The starting design is a nanobody that lays its three binding loops, CDR1 to CDR3, across a largely helical face of its target, a bacterial HTH MerR-type domain-containing protein.

Target: MLIGELAKTTGLSKDTIRFYEKMGLIDADERQAGTRTYKEFSPLMVERLMMITQGKSLGFTLNEIKYLIQAWGNDIMPTDEKIRVIDSKLEEISEKIQQLEQIKIYLTAKRNGIIGKADIVSG

Starting nanobody: QLQLVESGGGLVQAGGSMRLSCAASRNIIFLIMGWHRQAPGKQRELVAKILGTVTLYADSVKGRFTISRDNTKNTVYLQMNSLKVEDTAVYYCAARELFGFENYWGQGTQVTVSS

Co-folded model of the target and the binder:
């Protein structure tokens, strides 16, 4: 399939797809039509893009995803390493939760301060 | 452990419609969900996959089948329209966890399309 169909199917921009190809996350075959060249993607690349999207939704970086698809997906990674990967991500997520809680506290206080000033009437 | 239970299969006349359901035992929001089928004497083949709003269909069902999901019910659906005798198969719900390592399969539900 051509890059336009791949983008429509996956909801990704063509630029994102090109970037993933440059990073080696997906593959294409180069084809010619007259003086023009174009790239053709196997239907298997839709599955690969789903896996990349899945990893990103869980907070993994693209470099992490590239490694993990190959190592984890090919059953090369030992169980204790799989646990360490998950534990590291859980720790990252816990830190982000803590940061979001602090942001919520701050914005709640700002909102309450605005309400308090709005309750002041000239009297 | 993730358990998948299919329902909705049965006998239908050619040209008819049928909806399959797959209930998952836990949250499916981060999983690639799908339907596969196996006709007698044939290899199991992909029918459809879904992650979020992204869908993939086998060419043989494109335009006739629709995969969808309801994350609040942890359920995946396959709406099958314009059914053909060739669609006769056992249909399996499948889930793929992170990075494609673990695949979970349901027990299957029989769909029989009569002429």
């Amino acid at each position: 399939m051509l890059i336009g169909e791949l983008a429509k199917t996956t909801g990704l921009s063509k630029d994102t797809i090109r970037f993933y190809e440059k990073m080696g996350l997906i593959d294409a075959d180069e084809r010619q039509a007259g003086t023009r060249t174009y790239k053709e993607f196997s239907p298997l690349m839709v599955e690969r893009l789903m896996m990349i999207t899945q990893g990103k939704s869980l907070g993994f970086t693209l470099n992490e995803i590239k490694y993990l698809i190959q190592a984890w997906g090919n059953d090369i990674m030992p169980t204790d390493e799989k646990i360490r990967v998950i534990d590291s991500k859980l720790e990252e997520i816990s830190e982000k939760i803590q940061q979001l809680e602090q942001i919520k506290i701050y914005l709640t206080a700002k909102r309450n301060g605005i309400i308090g000033k709005a309750d002041i009437v000239s009297g | 452990q993730l358990q998948l239970v299919e329902s909705g299969g049965g006998l239908v006349q050619a040209g008819g419609s049928m909806r399959l359901s797959c209930a998952a035992s836990r949250n499916i929001i981060f999983l690639i969900m799908g339907w596969h089928r196996q006709a007698p004497g044939k290899q199991r083949e992909l029918v459809a996959k879904i992650l979020g709003t992204v869908t993939l269909y086998a060419d043989s069902v494109k335009g006739r089948f629709t995969i969808s999901r309801d994350n609040t019910k942890n359920t995946v659906y396959l709406q099958m329209n314009s059914l053909k005798v060739e669609d006769t198969a056992v249909y399996y719900c499948a889930a793929r966890e992170l990075f494609g390592f673990e695949n979970y399969w349901g027990q299957g539900t029989q769909v029989t399309v009569s002429s």

Every structure and outcome here is a computed prediction; none has been measured. Residues are numbered sequentially along each chain, not by an antibody scheme, and belong to the nanobody unless marked as the target's.

In CDR1, Phe30 and Ile32 lie along the target helix that runs through Met50, Gln54 and Leu58. CDR2 adds Leu51, Val54 and Leu56, while its Lys49 forms a salt bridge with target Glu47. Framework Lys62 pairs with target Glu5. In CDR3, Leu98, Phe99 and Phe101 cover a hydrophobic patch that includes target Phe60 and Trp72.

The first mutant is Gly100→Pro, at a CDR3 glycine that only grazes target Met51. The swap is predicted to be deleterious. No reliable binding pose emerges, so contacts cannot explain why, though proline may restrict the loop in a way that does not suit its present neighbours.

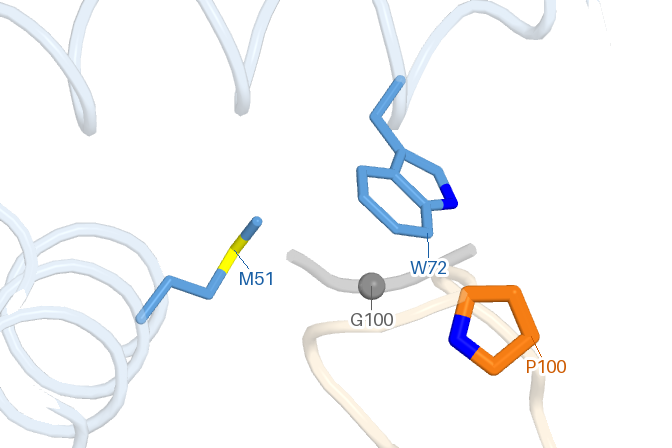
Gly100→Pro laid onto the earlier pose, with the old residue gray, the new one orange and target Met51 and Trp72 blue. Throughout, dashed lines are the polar contacts of just the one model drawn; the text follows the consensus of the predictions, so the two can differ.

Leu98→Phe replaces a leucine resting against target Leu58 and Phe60. It is predicted to be beneficial, and this mutant becomes the best design so far, on which further swaps are built. The ring meets target Met51, Gln54, Gly55, Leu58, Ile65 and Leu68, probably filling a mostly nonpolar pocket between helices. Phe99 gives up target Gly55, Leu68 and Ile69, but reaches target Ile86 and gains a backbone hydrogen bond to target Trp72.

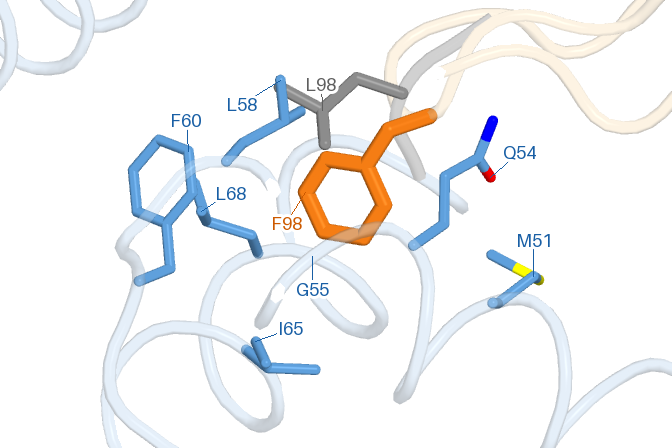
Leu98→Phe with target Met51, Leu58, Phe60, Ile65 and Leu68.

In CDR1, Phe30→Ser changes a residue that lies on target Ser57 and Leu58 and makes a backbone hydrogen bond to target Gln54. The predicted effect is strongly deleterious. Serine keeps the bond but loses the packing, which suggests that covering this surface matters in its own right.

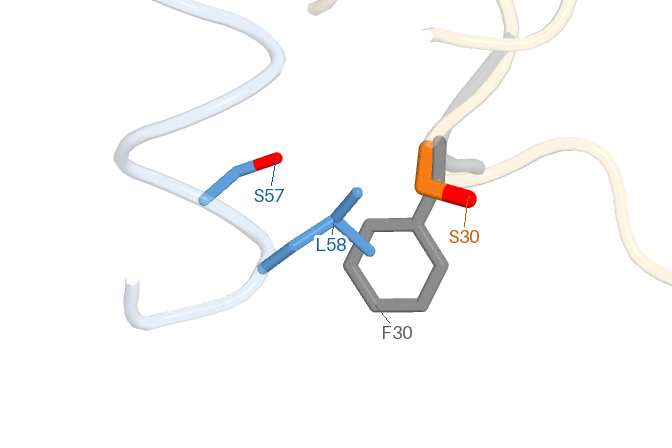
Phe30→Ser beside target Ser57 and Leu58.

Glu97→Thr alters a CDR3 residue that just brushes target Gln54. This mutant is predicted to be deleterious. Threonine makes the same faint contact, but Phe98 loses target Met51 and Phe99 loses its hydrogen bond, so the glutamate may help indirectly by shaping the loop.

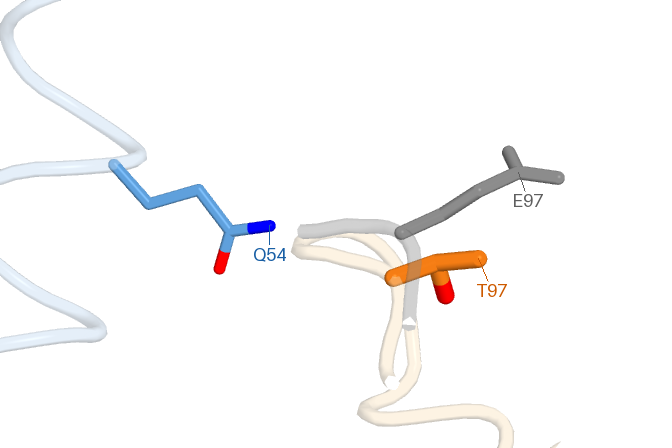
Glu97→Thr near target Gln54.

Phe99→Asn puts a small amide where the ring meets target Phe60, Trp72 and Ile86. The change is predicted to be deleterious. Asparagine retains only packing against target Trp72, and Phe98 loses target Met51 and Ile65. A polar group is probably a poor match for these oily surroundings.

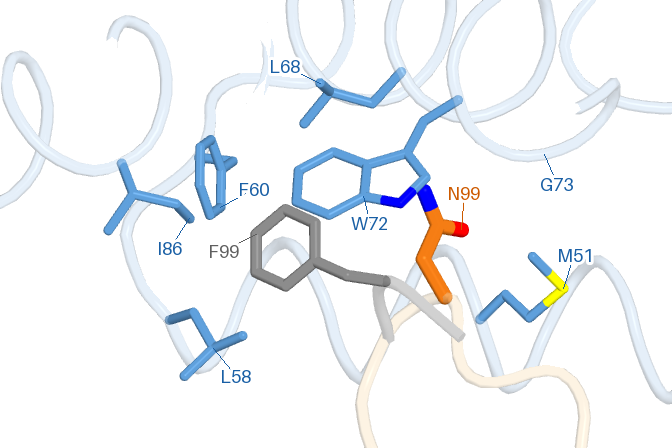
Phe99→Asn with target Phe60, Trp72 and Ile86.

Phe30→Thr returns to the ring over target Ser57 and Leu58. It is predicted to be deleterious, though less so than serine. Threonine keeps the backbone bond and still touches target Leu58, so its extra methyl group may replace a little of the ring's packing.

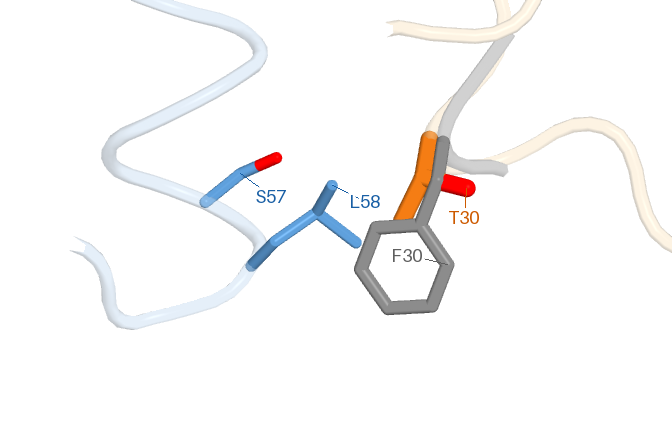
Phe30→Thr beside target Ser57 and Leu58.

Next door, Leu31→His changes a residue in glancing contact with target Gln54. The swap is predicted to be neutral and is not kept. Histidine stays just as peripheral, which may explain the tolerance, although several CDR3 contacts shift.

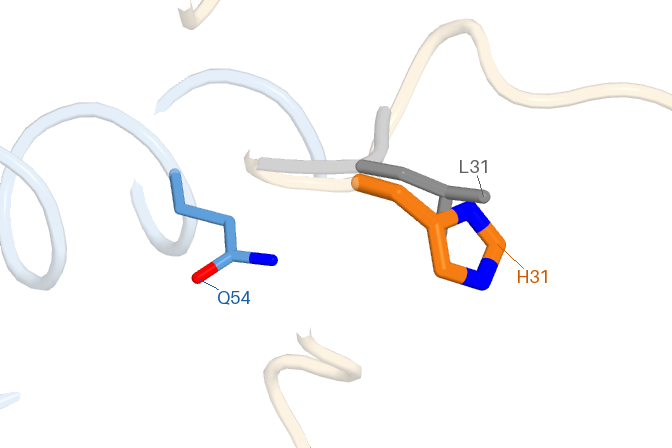
Leu31→His near target Gln54.

Phe101→Met replaces a ring that now lies against target Gly73 and Asp75. The predicted effect is neutral, and phenylalanine stays. Methionine holds only target Asp75, suggesting that this edge of the interface does not require a ring.

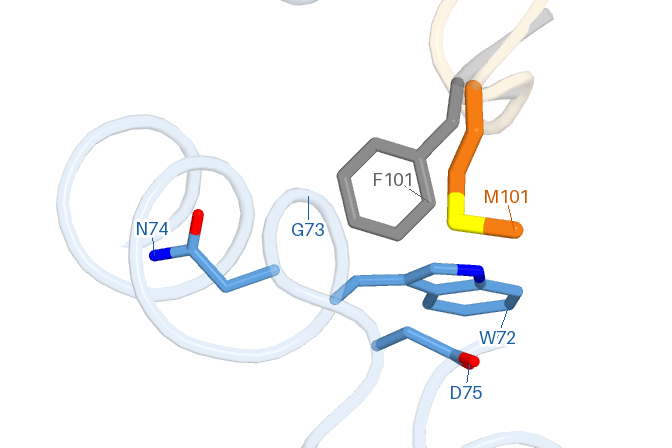
Phe101→Met with target Trp72, Gly73, Asn74 and Asp75.

Phe98→His changes the ring seated among target Met51, Leu58, Ile65 and Leu68. This mutant is predicted to be strongly deleterious. Histidine hydrogen-bonds to the target backbone at Met51 and Gly55 but loses target Ile65 and Leu68, and Arg96 loses a backbone hydrogen bond to target Gln54. Burying a polar ring strips it of water, a cost the new bonds probably do not repay.

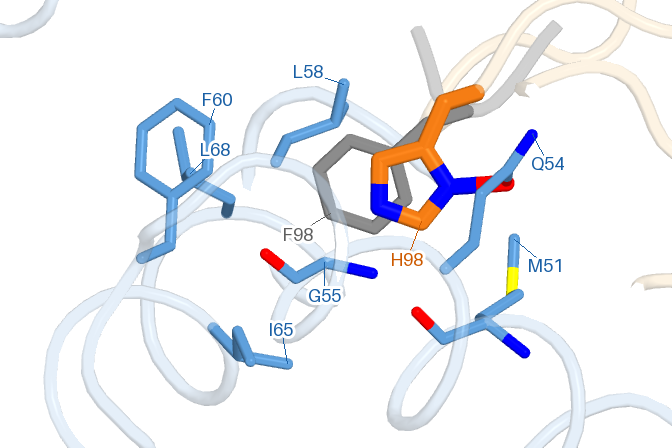
Phe98→His with target Met51, Gly55, Ile65 and Leu68.

The next mutant combines Phe30→Val, Phe98→Thr and Phe101→Tyr, changing the rings that sit on target Ser57 and Leu58, in the pocket, and by target Gly73 and Asp75, respectively. Together they are predicted to be strongly deleterious, and the nanobody cannot be placed with confidence. Shrinking two large hydrophobic side chains is a plausible cause, but no single swap can be blamed.

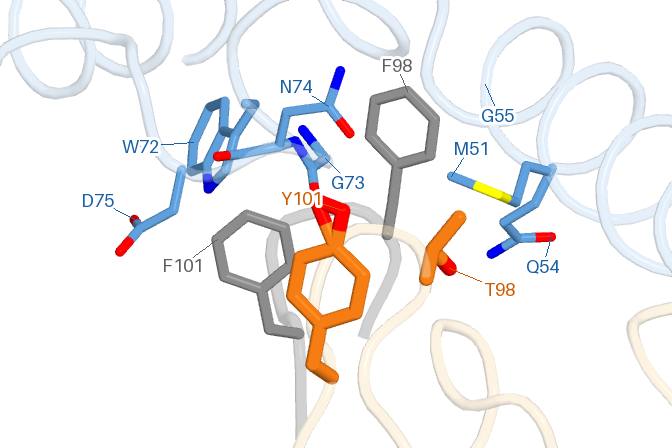
Phe98→Thr and Phe101→Tyr with target Met51, Gln54, Trp72 and Asp75.

In CDR2, Leu51→Val shortens a side chain touching target Met50, Thr53 and Gln54. It is predicted to be neutral and is set aside. Valine reaches the same residues, and the contacts gained and lost elsewhere may roughly cancel.

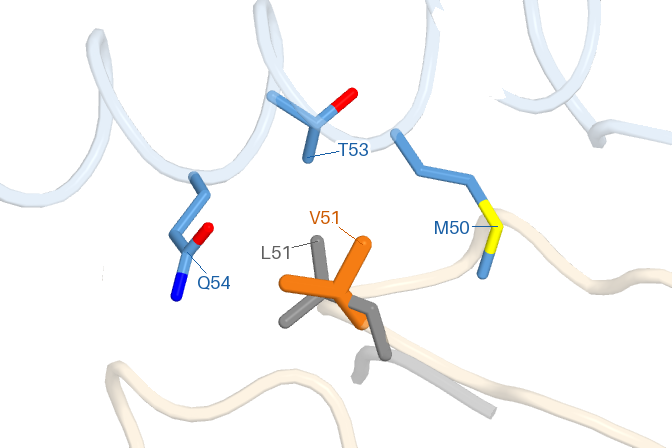
Leu51→Val against target Met50, Thr53 and Gln54.

Val54→Thr introduces a hydroxyl where valine leans on target Thr10. This is predicted to be neutral, so valine remains. Threonine hydrogen-bonds to the backbone of target Thr10 and packs against both it and target Met50. The new bond may merely replace one with water.

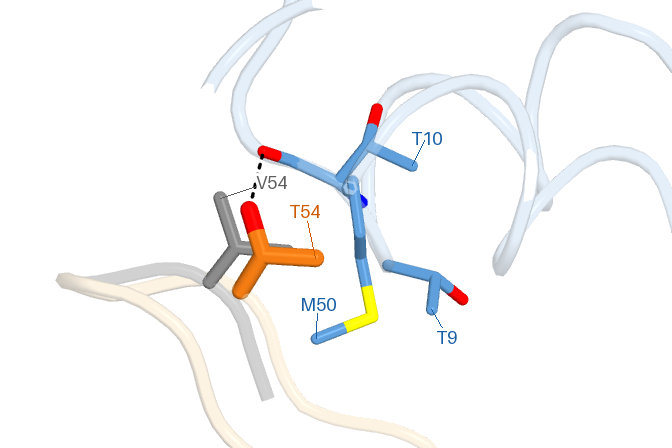
Val54→Thr with target Thr9, Thr10 and Met50.

Phe98→Trp enlarges the ring in the pocket lined by target Met51, Leu58, Ile65 and Leu68. The swap is predicted to be strongly deleterious. Tryptophan keeps the old partners, adds target Phe60 and hydrogen-bonds to the backbone of target Met51, while Phe99 trades target Ile86 for Leu68. These contacts do not explain the result; the double ring may be too bulky to fit without strain.

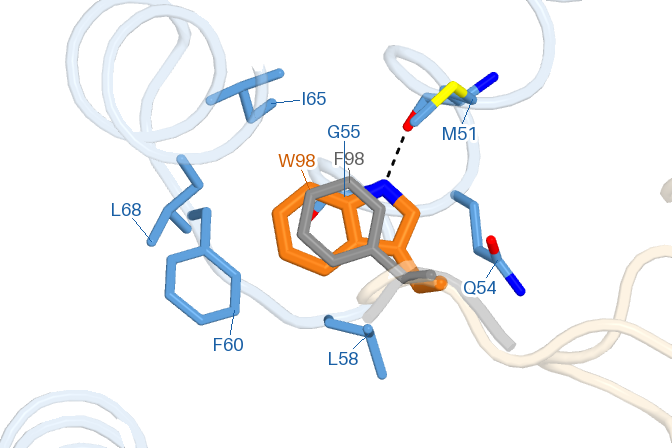
Phe98→Trp with target Met51, Leu58, Phe60, Ile65 and Leu68.

Leu51→Phe places a ring where leucine meets target Met50, Thr53 and Gln54. Predicted to be beneficial, it joins Phe98 in the best design so far. The ring leaves target Met50 and spans target Thr53, Gln54 and Ser57, and its flat face may cover the helix better. Elsewhere, Leu56 gains target Glu47 and Phe101 gains target Trp72, while Phe98 loses target Ile65.

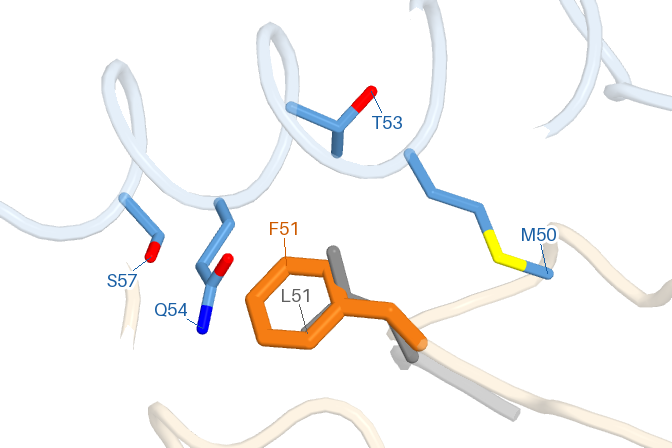
Leu51→Phe against target Met50, Thr53, Gln54 and Ser57.

Phe98→Tyr adds a hydroxyl to the ring now touching target Gln54, Gly55, Leu58 and Leu68. The predicted effect is strongly deleterious. Tyrosine moves onto target Met50 and Met51 and hydrogen-bonds to target Glu47, and its backbone bonds to target Gln54 as Arg96 lets go. The pocket probably offers the hydroxyl no suitable partner, pushing the ring elsewhere.

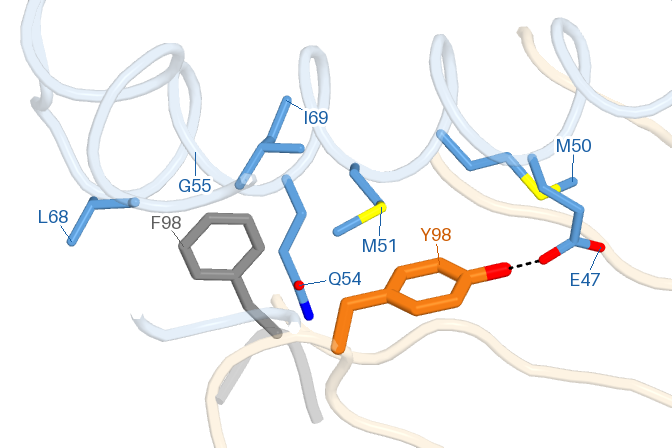
Phe98→Tyr with target Glu47, Met50, Met51 and Gln54.

Ile32→Thr, Phe99→Met and Phe101→His come together. Beforehand, Ile32 touches target Met50 and Gln54, Phe99 touches target Phe60 and Trp72, and Phe101 touches target Trp72, Gly73 and Asp75. The combination is predicted to be neutral and is not carried forward. Thr32 hydrogen-bonds to target Gln54, Met99 lies against target Met51, Leu68 and Trp72, and His101 makes little contact. Gains may be masking losses.

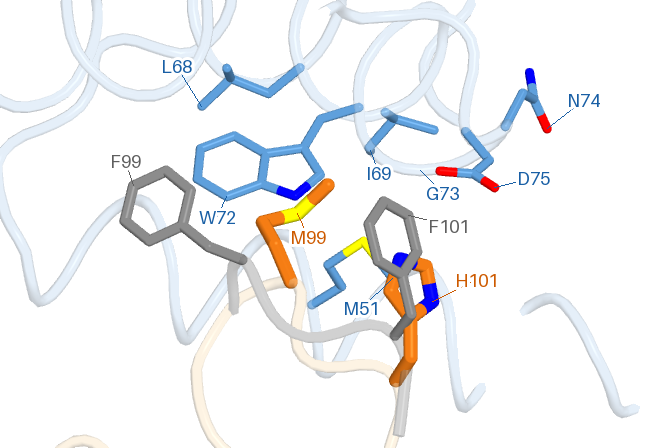
Phe99→Met and Phe101→His with target Met51, Leu68, Trp72 and Asp75.

Ile32→Phe enlarges the CDR1 side chain facing target Met50 and Gln54. This mutant is predicted to be strongly deleterious. The ring contacts target Met50 and Met51, and Arg96 gains a salt bridge to target Glu47, but Lys49, Leu56 and Phe101 each lose some packing. Extra bulk at this central position may push the surrounding loops out of place.

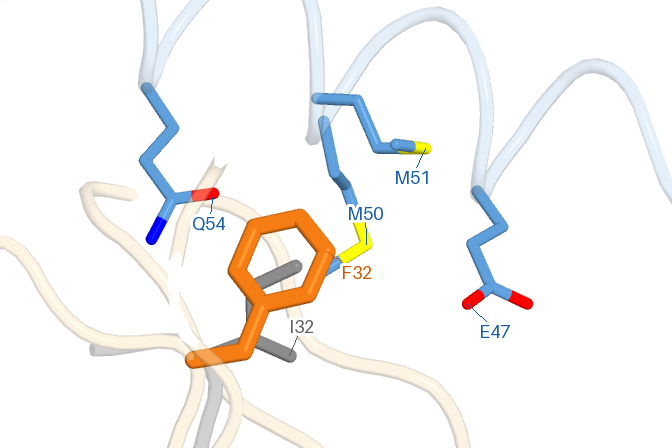
Ile32→Phe with target Glu47, Met50, Met51 and Gln54.

Another mutant carries Val54→Ile, Phe99→Val and Gly100→Pro. Here Val54 touches target Thr10 and Met50, Phe99 touches target Phe60 and Trp72, and Gly100 has no consistent partner. The set is predicted to be beneficial, and all three enter the best design so far. Ile54 adds target Thr53, while Val99 and Pro100 both rest on target Trp72. Phe98 gains target Phe60 and Ile65, and Phe101 reaches target Met51, so CDR3 may be seated better. No swap can be credited alone, but the contrast with Gly100→Pro in the starting design suggests that proline's effect depends on its neighbours.

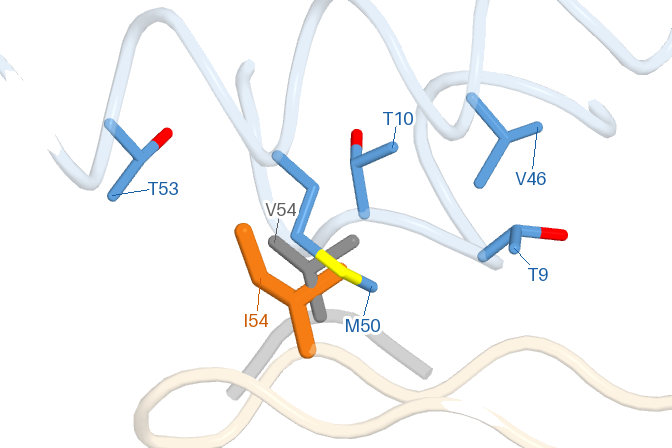
Val54→Ile with target Thr10, Met50 and Thr53.

Leu31→Ser, Thr55→Ile and Glu97→Asp are made together. Leu31 and Glu97 skim target Gln54, and Thr55 in CDR2 skims target Thr9 and Met50. The mutant is predicted to be neutral and is not adopted. The new residues are equally marginal, which probably explains the tolerance; aspartate also preserves the charge that threonine removed at position 97.

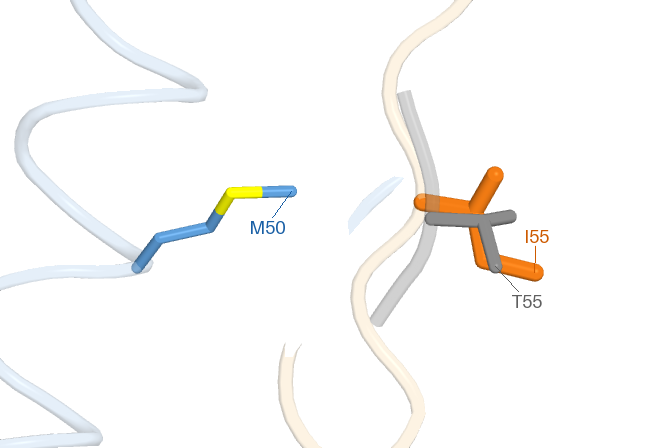
Thr55→Ile near target Met50.

The best design overall carries Leu51→Phe, Val54→Ile, Leu98→Phe, Phe99→Val and Gly100→Pro. It is predicted to be a large improvement on the start, with a confidently modelled interface.

Final nanobody: QLQLVESGGGLVQAGGSMRLSCAASRNIIFLIMGWHRQAPGKQRELVAKIFGTITLYADSVKGRFTISRDNTKNTVYLQMNSLKVEDTAVYYCAAREFVPFENYWGQGTQVTVSS

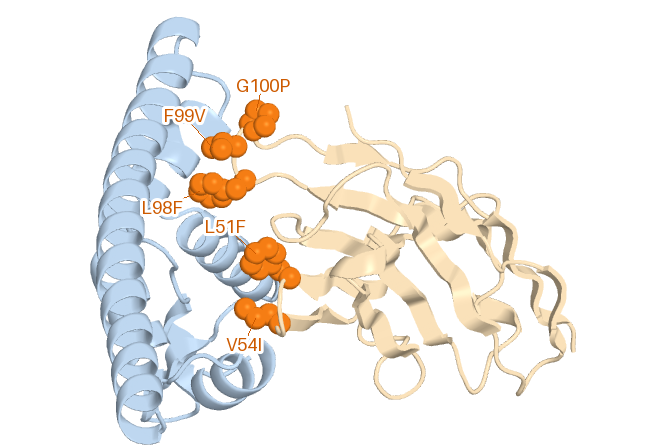
The final complex, with the target pale blue, the nanobody pale orange and side chains that differ from the start as orange spheres.

Against this target, the predictions favor well-fitted hydrophobic side chains over added hydrogen bonds. Position 98 wants phenylalanine in the pocket formed by target Met51, Leu58, Phe60, Ile65 and Leu68: leucine does less well, and histidine, tyrosine and tryptophan are best avoided. Phenylalanine is also favored at 30 and 51, covering the target helix from Thr53 to Leu58, whereas small polar residues at 30 and a bulky ring in place of Ile32 are disfavored.

Around this core, the favored design keeps the Lys49 salt bridge to target Glu47 and the backbone hydrogen bonds from Phe30 and Arg96 to target Gln54. Position 99 appears to prefer a nonpolar side chain beside target Trp72, and Ile54, Val99 and Pro100 are supported only as a set. Positions 31 and 101 tolerate some variation, while 97 is best left acidic.